The surface this nanobody covers, on a bacterial DUF952 domain-containing protein, centres on a valine-rich strand near the target's C-terminus, along with neighbouring helices and the chain's tail.

Target sequence: MTTFIYHIAQRDVWDAAQESGLYHVESLVSEGFIHGSQYGQILKVANAFYRGQRDLVLLCIDAARIQADVYYEAPAHPDGVASPTDIHDADRFPHIYGALNIDAVVRVVDFPPGDDGTFALPKDIVK

Starting binder: QVQLVESGGGLVQPGRSLRLSCAASGYDLKYDRMAWYRQAPGKQRELVASILGERSTEYADSVKGRFTISRDNGKNTVYLQMNSLKPEDTAVYYCNVVAPDYWGQGTQVTVSS

Folding the sequences together gives this model.
Amino acid sequence: MTTFIYHIAQRDVWDAAQESGLYHVESLVSEGFIHGSQYGQILKVANAFYRGQRDLVLLCIDAARIQADVYYEAPAHPDGVASPTDIHDADRFPHIYGALNIDAVVRVVDFPPGDDGTFALPKDIVK
Amino acid sequence: QVQLVESGGGLVQPGRSLRLSCAASGYDLKYDRMAWYRQAPGKQRELVASILGERSTEYADSVKGRFTISRDNGKNTVYLQMNSLKPEDTAVYYCNVVAPDYWGQGTQVTVSS
Repeated sequence: MTTFIYHIAQRDVWDAAQESGLYHVESLVSEGFIHGSQYGQILKVANAFYRGQRDLVLLCIDAARIQADVYYEAPAHPDGVASPTDIHDADRFPHIYGALNIDAVVRVVDFPPGDDGTFALPKDIVK
Repeated sequence: QVQLVESGGGLVQPGRSLRLSCAASGYDLKYDRMAWYRQAPGKQRELVASILGERSTEYADSVKGRFTISRDNGKNTVYLQMNSLKPEDTAVYYCNVVAPDYWGQGTQVTVSS
């Protein structure tokens, strides 16, 4: 069974990663990991944190191909403390602890906002 | 009802070229990482090349500088241009959609004098 992790990326950062072979974002420095999403979490994240942002792409990442460690973790409290272990698995977010090797990325689609700045899932992200 | 159909294989002399094609039906390749794998008799299947979009390419060390992967999304087709062929390139070559892991039936490439 293939497990996918989704990530909203700035197009220019994704373009640069294709030259180097590794995808880096600020969260690696500030938090120690790249934020990922399960399929059902994509729009929640997009509409909460990316509203109105243009020039985004949505990466579909094959978890088995990721070289860095991946942990599915509860959302942090405001002070950074992880939530308890009894939350539902669908409420955990995949965190990638290191730069992302781009050969783990298996699909990339444009991810523009609608006219009102909110996002809908691109038709081609699910196959 | 997804089908990947490889073509372009055959018997060639060392130093010659072949161009493999992989045409997809029932599936739009445009957004997906596509790969060519090969398997020689008695060997494990190995990655030859992959492509995501138009320019994100990777190659096995044994084929760098000789093989080129490309795609034509208008024809829903992926290509492998194989130059300077060597006897060790002899294998069945398979086209693959990396996810959701669809495979073609393969095309035989034989490099022999």

Numbering runs sequentially along each chain rather than following an antibody scheme. All structures and effects on binding here are computed predictions, not measurements. Each candidate is built from and compared with the reference, the best design so far. Mutations are always in the binder.

## Candidate 1

Problem: Binder V98, in CDR3, packs against target V106. If we introduce V98I, should we expect the binder to improve?

Solution: No, expect a large decline. The complex cannot be modelled with confidence, and the contacts do not explain why one extra methylene group costs so much. The starting design remains the reference.

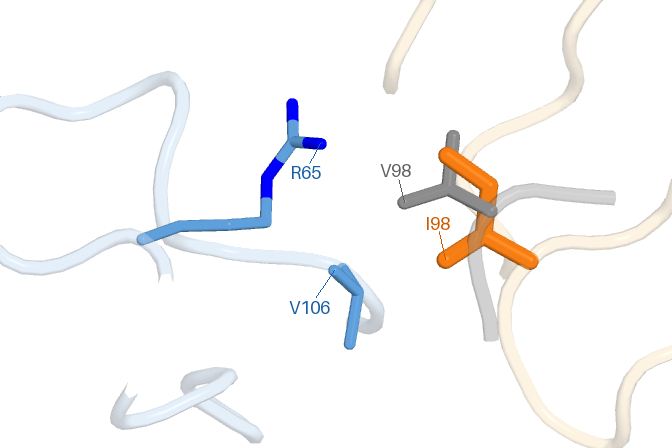
V98I is shown with target R65 and V106; in close-ups, the old side chain is gray, the new one orange and target residues blue. Here and below, any dashes link polar atoms that lie close in one sampled model; some don't hold up in repeat predictions, and the text doesn't count them.

## Candidate 2

Problem: Binder M34 (CDR1) has no steady target contact, S56 (CDR2) rests against target Q18, and V98 against V106. Is binding predicted to be better with M34V, S56N and V98I?

Solution: Yes, better, and this becomes the reference. N56 hydrogen-bonds to target Q18 and the I102 backbone, and packs against I102. V34 makes no steady contact, and I98 sits on V106. Elsewhere, binder D32 gains packing on R107, while Y27 and D28 lose K127 and L52 loses W14. Asparagine's amide, which reaches further than serine's hydroxyl, may help, but the mutations arrive together. Evidently V98I's effect depends on context.

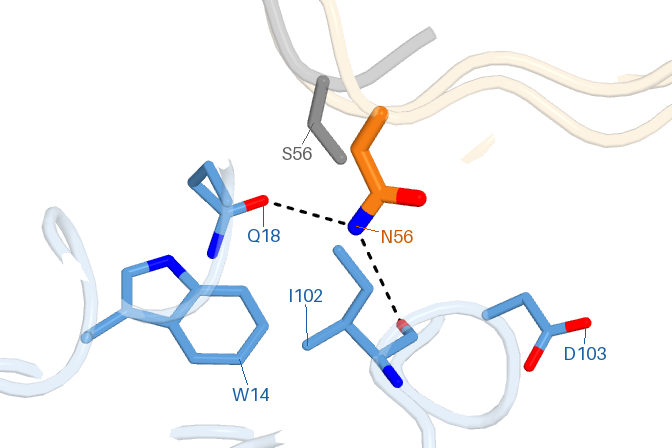
S56N is shown with target W14, Q18, I102 and D103.

## Candidate 3

Problem: Binder D32, in CDR1, packs against target R107 and forms a salt bridge with it. State how D32L is predicted to alter the interaction.

Solution: It is greatly diminished, and no reliable binding pose emerges. Leucine is similar in size but uncharged, so the lost pairing with arginine is the likely cause. D32 stays.

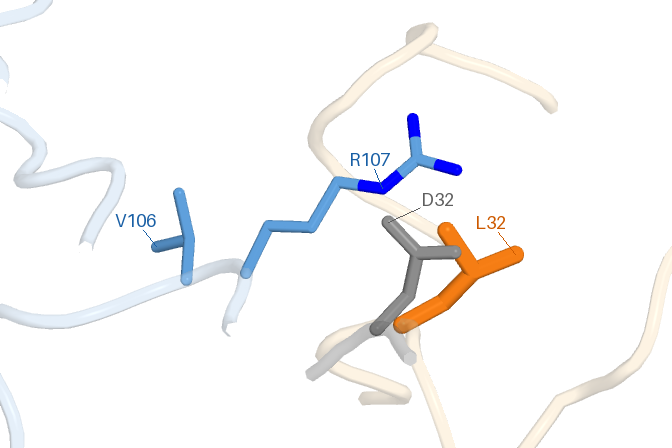
D32L, laid onto the reference pose, is shown with target V106 and R107.

## Candidate 4

Problem: In CDR2, binder E54 has no steady target contact, while R55 forms a salt bridge with target E19. Should we expect improvement from E54S and R55T?

Solution: Yes, improvement is expected, and both carry forward. S54 has no steady contact either, and T55 only grazes target Q18. The salt bridge appears dispensable, perhaps because exposed charges are already well solvated by water. The contacts do not explain the gain.

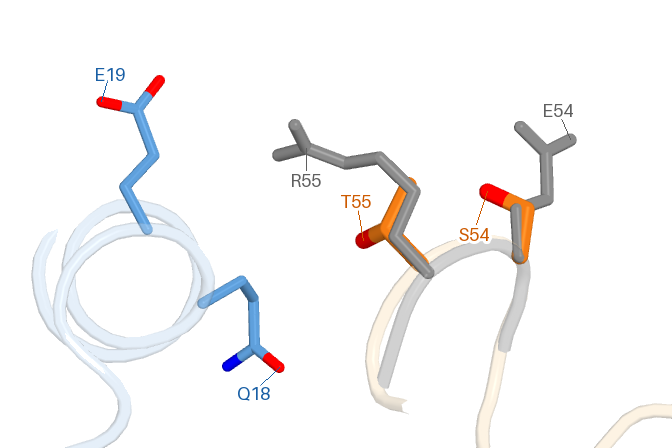
R55T and E54S are shown with target Q18 and E19.

## Candidate 5

Problem: Binder Y27 (CDR1) brushes target R107, L52 (CDR2) packs against V105 and V108, and I98 against V106. Is binding predicted to be better with Y27R, L52Y and I98K?

Solution: No, far worse, with no dependable model of the complex. Arginine could repel target R107, tyrosine could crowd the valines, and lysine brings charge to a nonpolar contact. Any of these might be responsible.

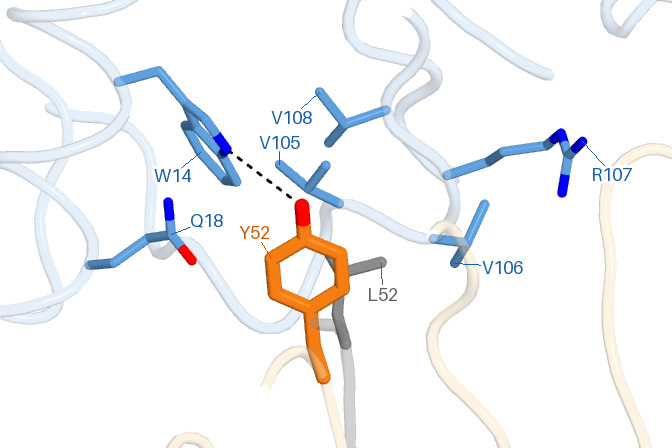
L52Y is shown with target W14, Q18 and V105 through V108.

## Candidate 6

Problem: In CDR1, binder Y31 packs against target R107, V109 and D124 and pairs backbone to backbone with V108. Binder R33 pairs likewise with V106, hydrogen-bonds to the I102 and V105 backbones, packs against D103 and V106, and lies near the like-charged R65. State the predicted effect of Y31N with R33I.

Solution: The interaction is greatly diminished, and the binder's placement becomes uncertain. Isoleucine cannot donate arginine's side-chain hydrogen bonds, which is a plausible cause, though Y31N may contribute.

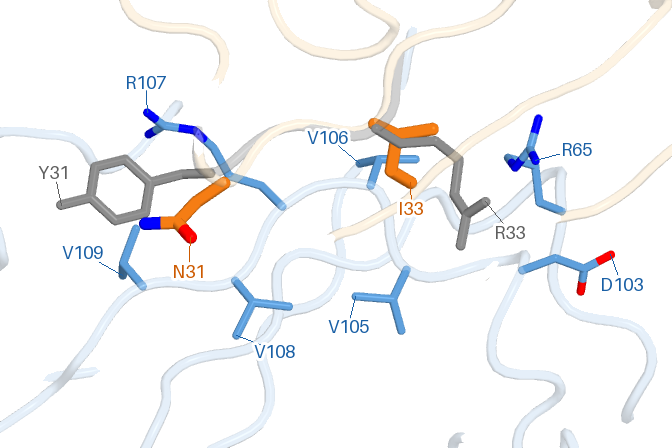
R33I and Y31N, laid onto the reference pose, are shown with target R65, D103 and V105 through V109.

## Candidate 7

Problem: Binder E58, in CDR2, forms a salt bridge with target R65 and packs against the like-charged D103. Binder I98 contacts V106. If we introduce E58N and I98V, should we expect improvement?

Solution: No, expect a decline. N58 loses the bridge and only skims D103, while V98 packs against R65 and V106. The missing charge pair is a likely cost, although this candidate cannot separate the mutations.

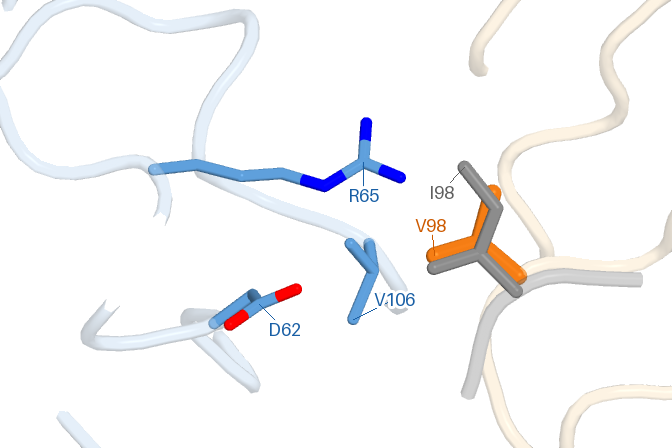
I98V is shown with target D62, R65 and V106.

## Candidate 8

Problem: Binder R33 hydrogen-bonds to the target backbone at I102, V105 and V106, and I98 rests on V106. Is binding predicted to be better with R33H and I98W?

Solution: No, much worse, and the model finds no convincing arrangement. Histidine probably lacks arginine's reach, and tryptophan may be too bulky beside V106.

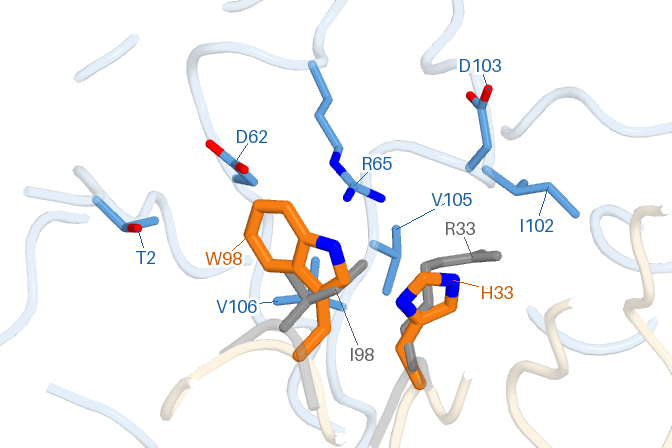
R33H and I98W are shown with target T2, D62, R65, I102, D103, V105 and V106.

## Candidate 9

Problem: Binder E58 pairs with target R65 and lies against D103. State how E58N alone is predicted to alter the interaction.

Solution: It is diminished, so E58 stays. N58 packs against D103 and binder I98 picks up R65, but the salt bridge is gone. Removing the like-charge contact with D103 apparently does not make up for that loss. This mutation could account for candidate 7's decline by itself.

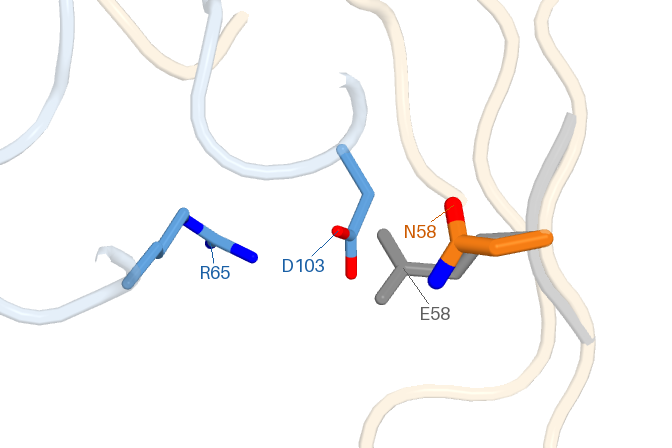
E58N is shown with target R65 and D103.

## Candidate 10

Problem: Binder Y31 pairs with the backbone of target V108 and packs against R107, V109 and D124. Should we expect Y31H to improve the binder?

Solution: Yes, improvement is expected, and this is the new reference. H31 keeps the backbone pairing and the V109 contact, gives up R107 and D124, and adds a hydrogen bond to the V108 backbone. A ring nitrogen that can satisfy the strand's backbone seems more valuable here than tyrosine's broader packing.

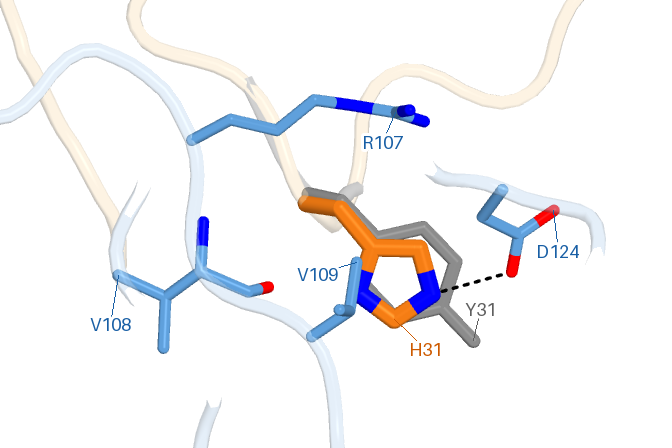
Y31H is shown with target R107, V108, V109 and D124.

## Candidate 11

Problem: Binder H31 hydrogen-bonds to the target backbone at V108, and R33 does so at I102, V105 and V106. Is binding predicted to be better with H31W and R33H?

Solution: No, far worse, with no trustworthy pose. Both mutations alter side chains that bond to the target backbone, and neither the larger tryptophan nor the shorter histidine is likely to preserve that geometry.

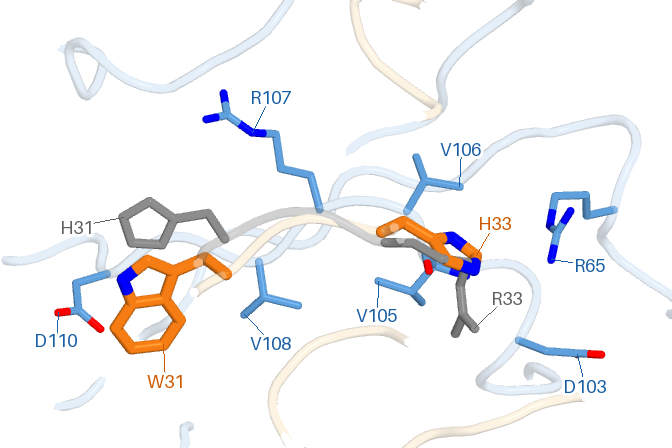
H31W and R33H, laid onto the reference pose, are shown with target R65, D103, V105 through V108, and D110.

## Candidate 12

Problem: Binder R33 bonds to the target backbone. In CDR2, S50 lightly touches target R65, and L52 packs against V105 and V108. State the predicted effect of R33S, S50L and L52G.

Solution: The interaction is sharply diminished, and the complex has no well-defined geometry. Serine and glycine probably strip away hydrogen bonds and nonpolar packing, while the part played by S50L is unknown.

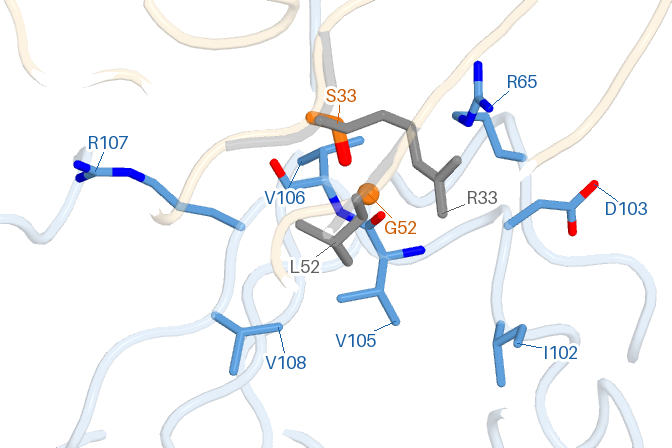
R33S and L52G, laid onto the reference pose, are shown with target R65, I102, D103 and V105 through V108.

## Candidate 13

Problem: Binder H31 bonds to the backbone of target V108, and N56 to Q18 and the I102 backbone. If we introduce H31Y and N56S, should we expect improvement?

Solution: No, expect a large decline. Y31 keeps the backbone pairing and V109 packing but loses histidine's extra hydrogen bond. S56 merely brushes I102, and binder L52 regains W14. The drop exceeds the gain from Y31H in candidate 10, suggesting that asparagine's hydrogen bonds matter too.

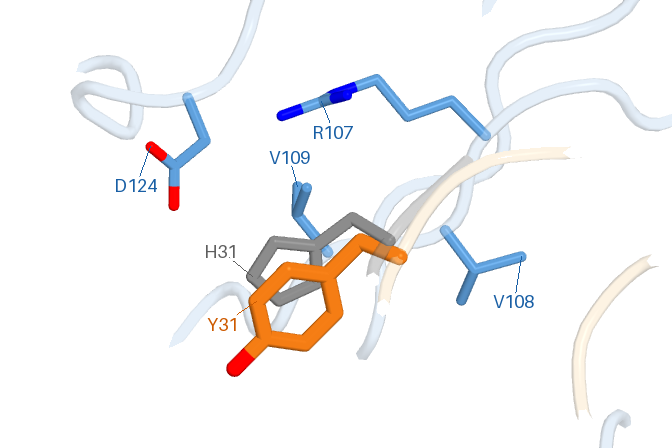
H31Y is shown with target R107, V108, V109 and D124.

## Candidate 14

Problem: Binder H31 contacts target V108 and V109, L52 contacts V105 and V108, and A99 (CDR3) packs against R107 and V126. Is binding predicted to be better with H31Y, L52F and A99Y?

Solution: No, much worse, and the binder cannot be placed reliably. Tyrosine is already the less favoured residue at 31, and aromatic rings at 52 and 99 may overfill their sites.

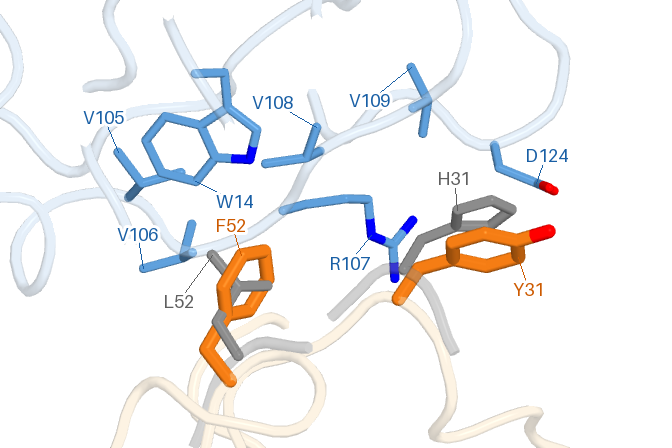
L52F and H31Y are shown with target W14, V105 through V109, and D124.

## Candidate 15

Problem: Binder R33 pairs backbone to backbone with target V106, and L52 lies on V105 and V108. State the predicted effect of R33P with L52R.

Solution: The interaction is greatly diminished, leaving no credible pose. Proline has no backbone NH and could disrupt the strand pairing, while arginine at 52 would put charge against nonpolar valines.

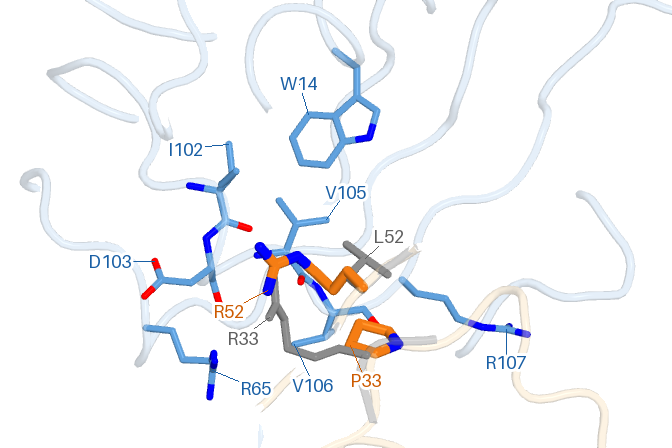
L52R and R33P, laid onto the reference pose, are shown with target W14, R65, I102, D103 and V105 through R107.

## Candidate 16

Problem: Binder R33 both packs against and bonds to the target strand, and L52 covers V105 and V108. Should we expect improvement from R33L and L52V?

Solution: No, expect a steep decline, with the binding mode unresolved. Leucine offers packing but no side-chain hydrogen bonds, and the shorter valine may fall short of its partners. Either could contribute.

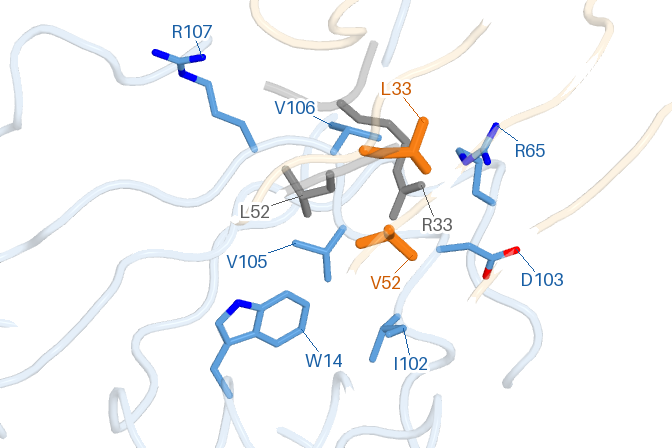
R33L and L52V are shown with target W14, R65, I102, D103 and V105 through R107.

## Candidate 17

Problem: Binder E58 is attracted to target R65 and sits close to the like-charged D103. Is binding predicted to be better with E58K?

Solution: No, about the same, so the reference keeps E58. K58 packs against D103 and forms a salt bridge with it. Target R65 now hydrogen-bonds to binder Y37, packs against I98, and is no longer close to R33. With opposite charges side by side on the target, either glutamate or lysine can apparently find a partner, whereas neutral asparagine forms no salt bridge.

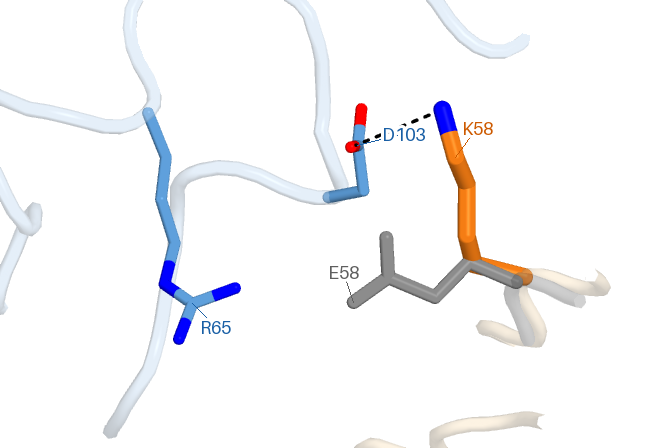
E58K is shown with target R65 and D103.

## Candidate 18

Problem: Binder R33 bonds to the target backbone, T55 grazes target Q18, and A99 packs against R107 and V126. State the predicted effect of R33S, T55A and A99M.

Solution: The interaction is greatly diminished, and no pose is well supported. Losing arginine's hydrogen bonds is again a likely cause, though methionine may also crowd position 99. Little can be inferred about T55A.

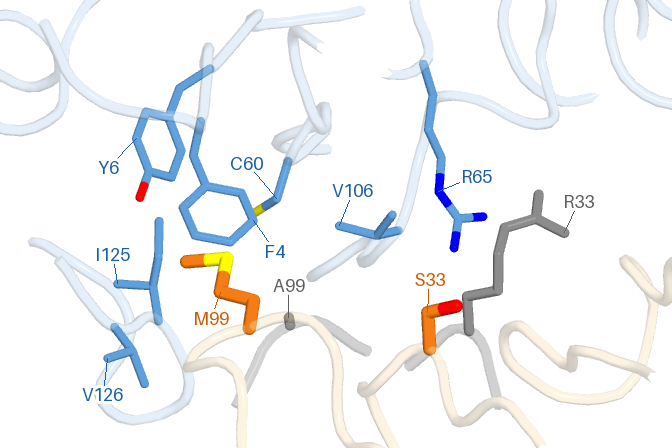
A99M and R33S are shown with target F4, Y6, C60, R65, V106, I125 and V126.

## The final design

The best design overall is candidate 10, carrying Y31H, M34V, E54S, R55T, S56N and V98I. It is predicted to bind far better than the start, with a moderately confident interface.

Final sequence: QVQLVESGGGLVQPGRSLRLSCAASGYDLKHDRVAWYRQAPGKQRELVASILGSTNTEYADSVKGRFTISRDNGKNTVYLQMNSLKPEDTAVYYCNVIAPDYWGQGTQVTVSS

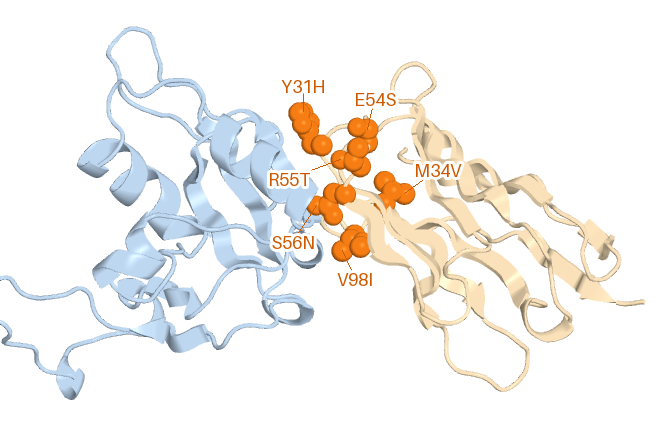
The final complex has the target in pale blue, the binder in pale orange, and side chains that differ from the start as orange spheres.

## What this target wants

The predictions favour a binder that pairs with the target strand at V106 and V108 and uses polar side chains to satisfy nearby backbone groups. That means histidine at binder position 31, arginine at 33 and asparagine at 56. Every candidate replacing R33 declines sharply, although each also carries other mutations.

They also favour aspartate at 32, facing target R107, and a long side chain of either charge at 58, beside R65 and D103. Binder Y27 adds a hydrogen bond to R107, while small polar residues serve at 54 and 55.

Modest aliphatic side chains supply the packing: binder L52 on target V105 and V108, I98 on V106, and A99 on R107 and V126. The predictions discourage leucine at 32 and asparagine at 58. On the weaker evidence of combined mutations, they also discourage bulky residues at 52, 98 and 99, and charge or shorter side chains at 52.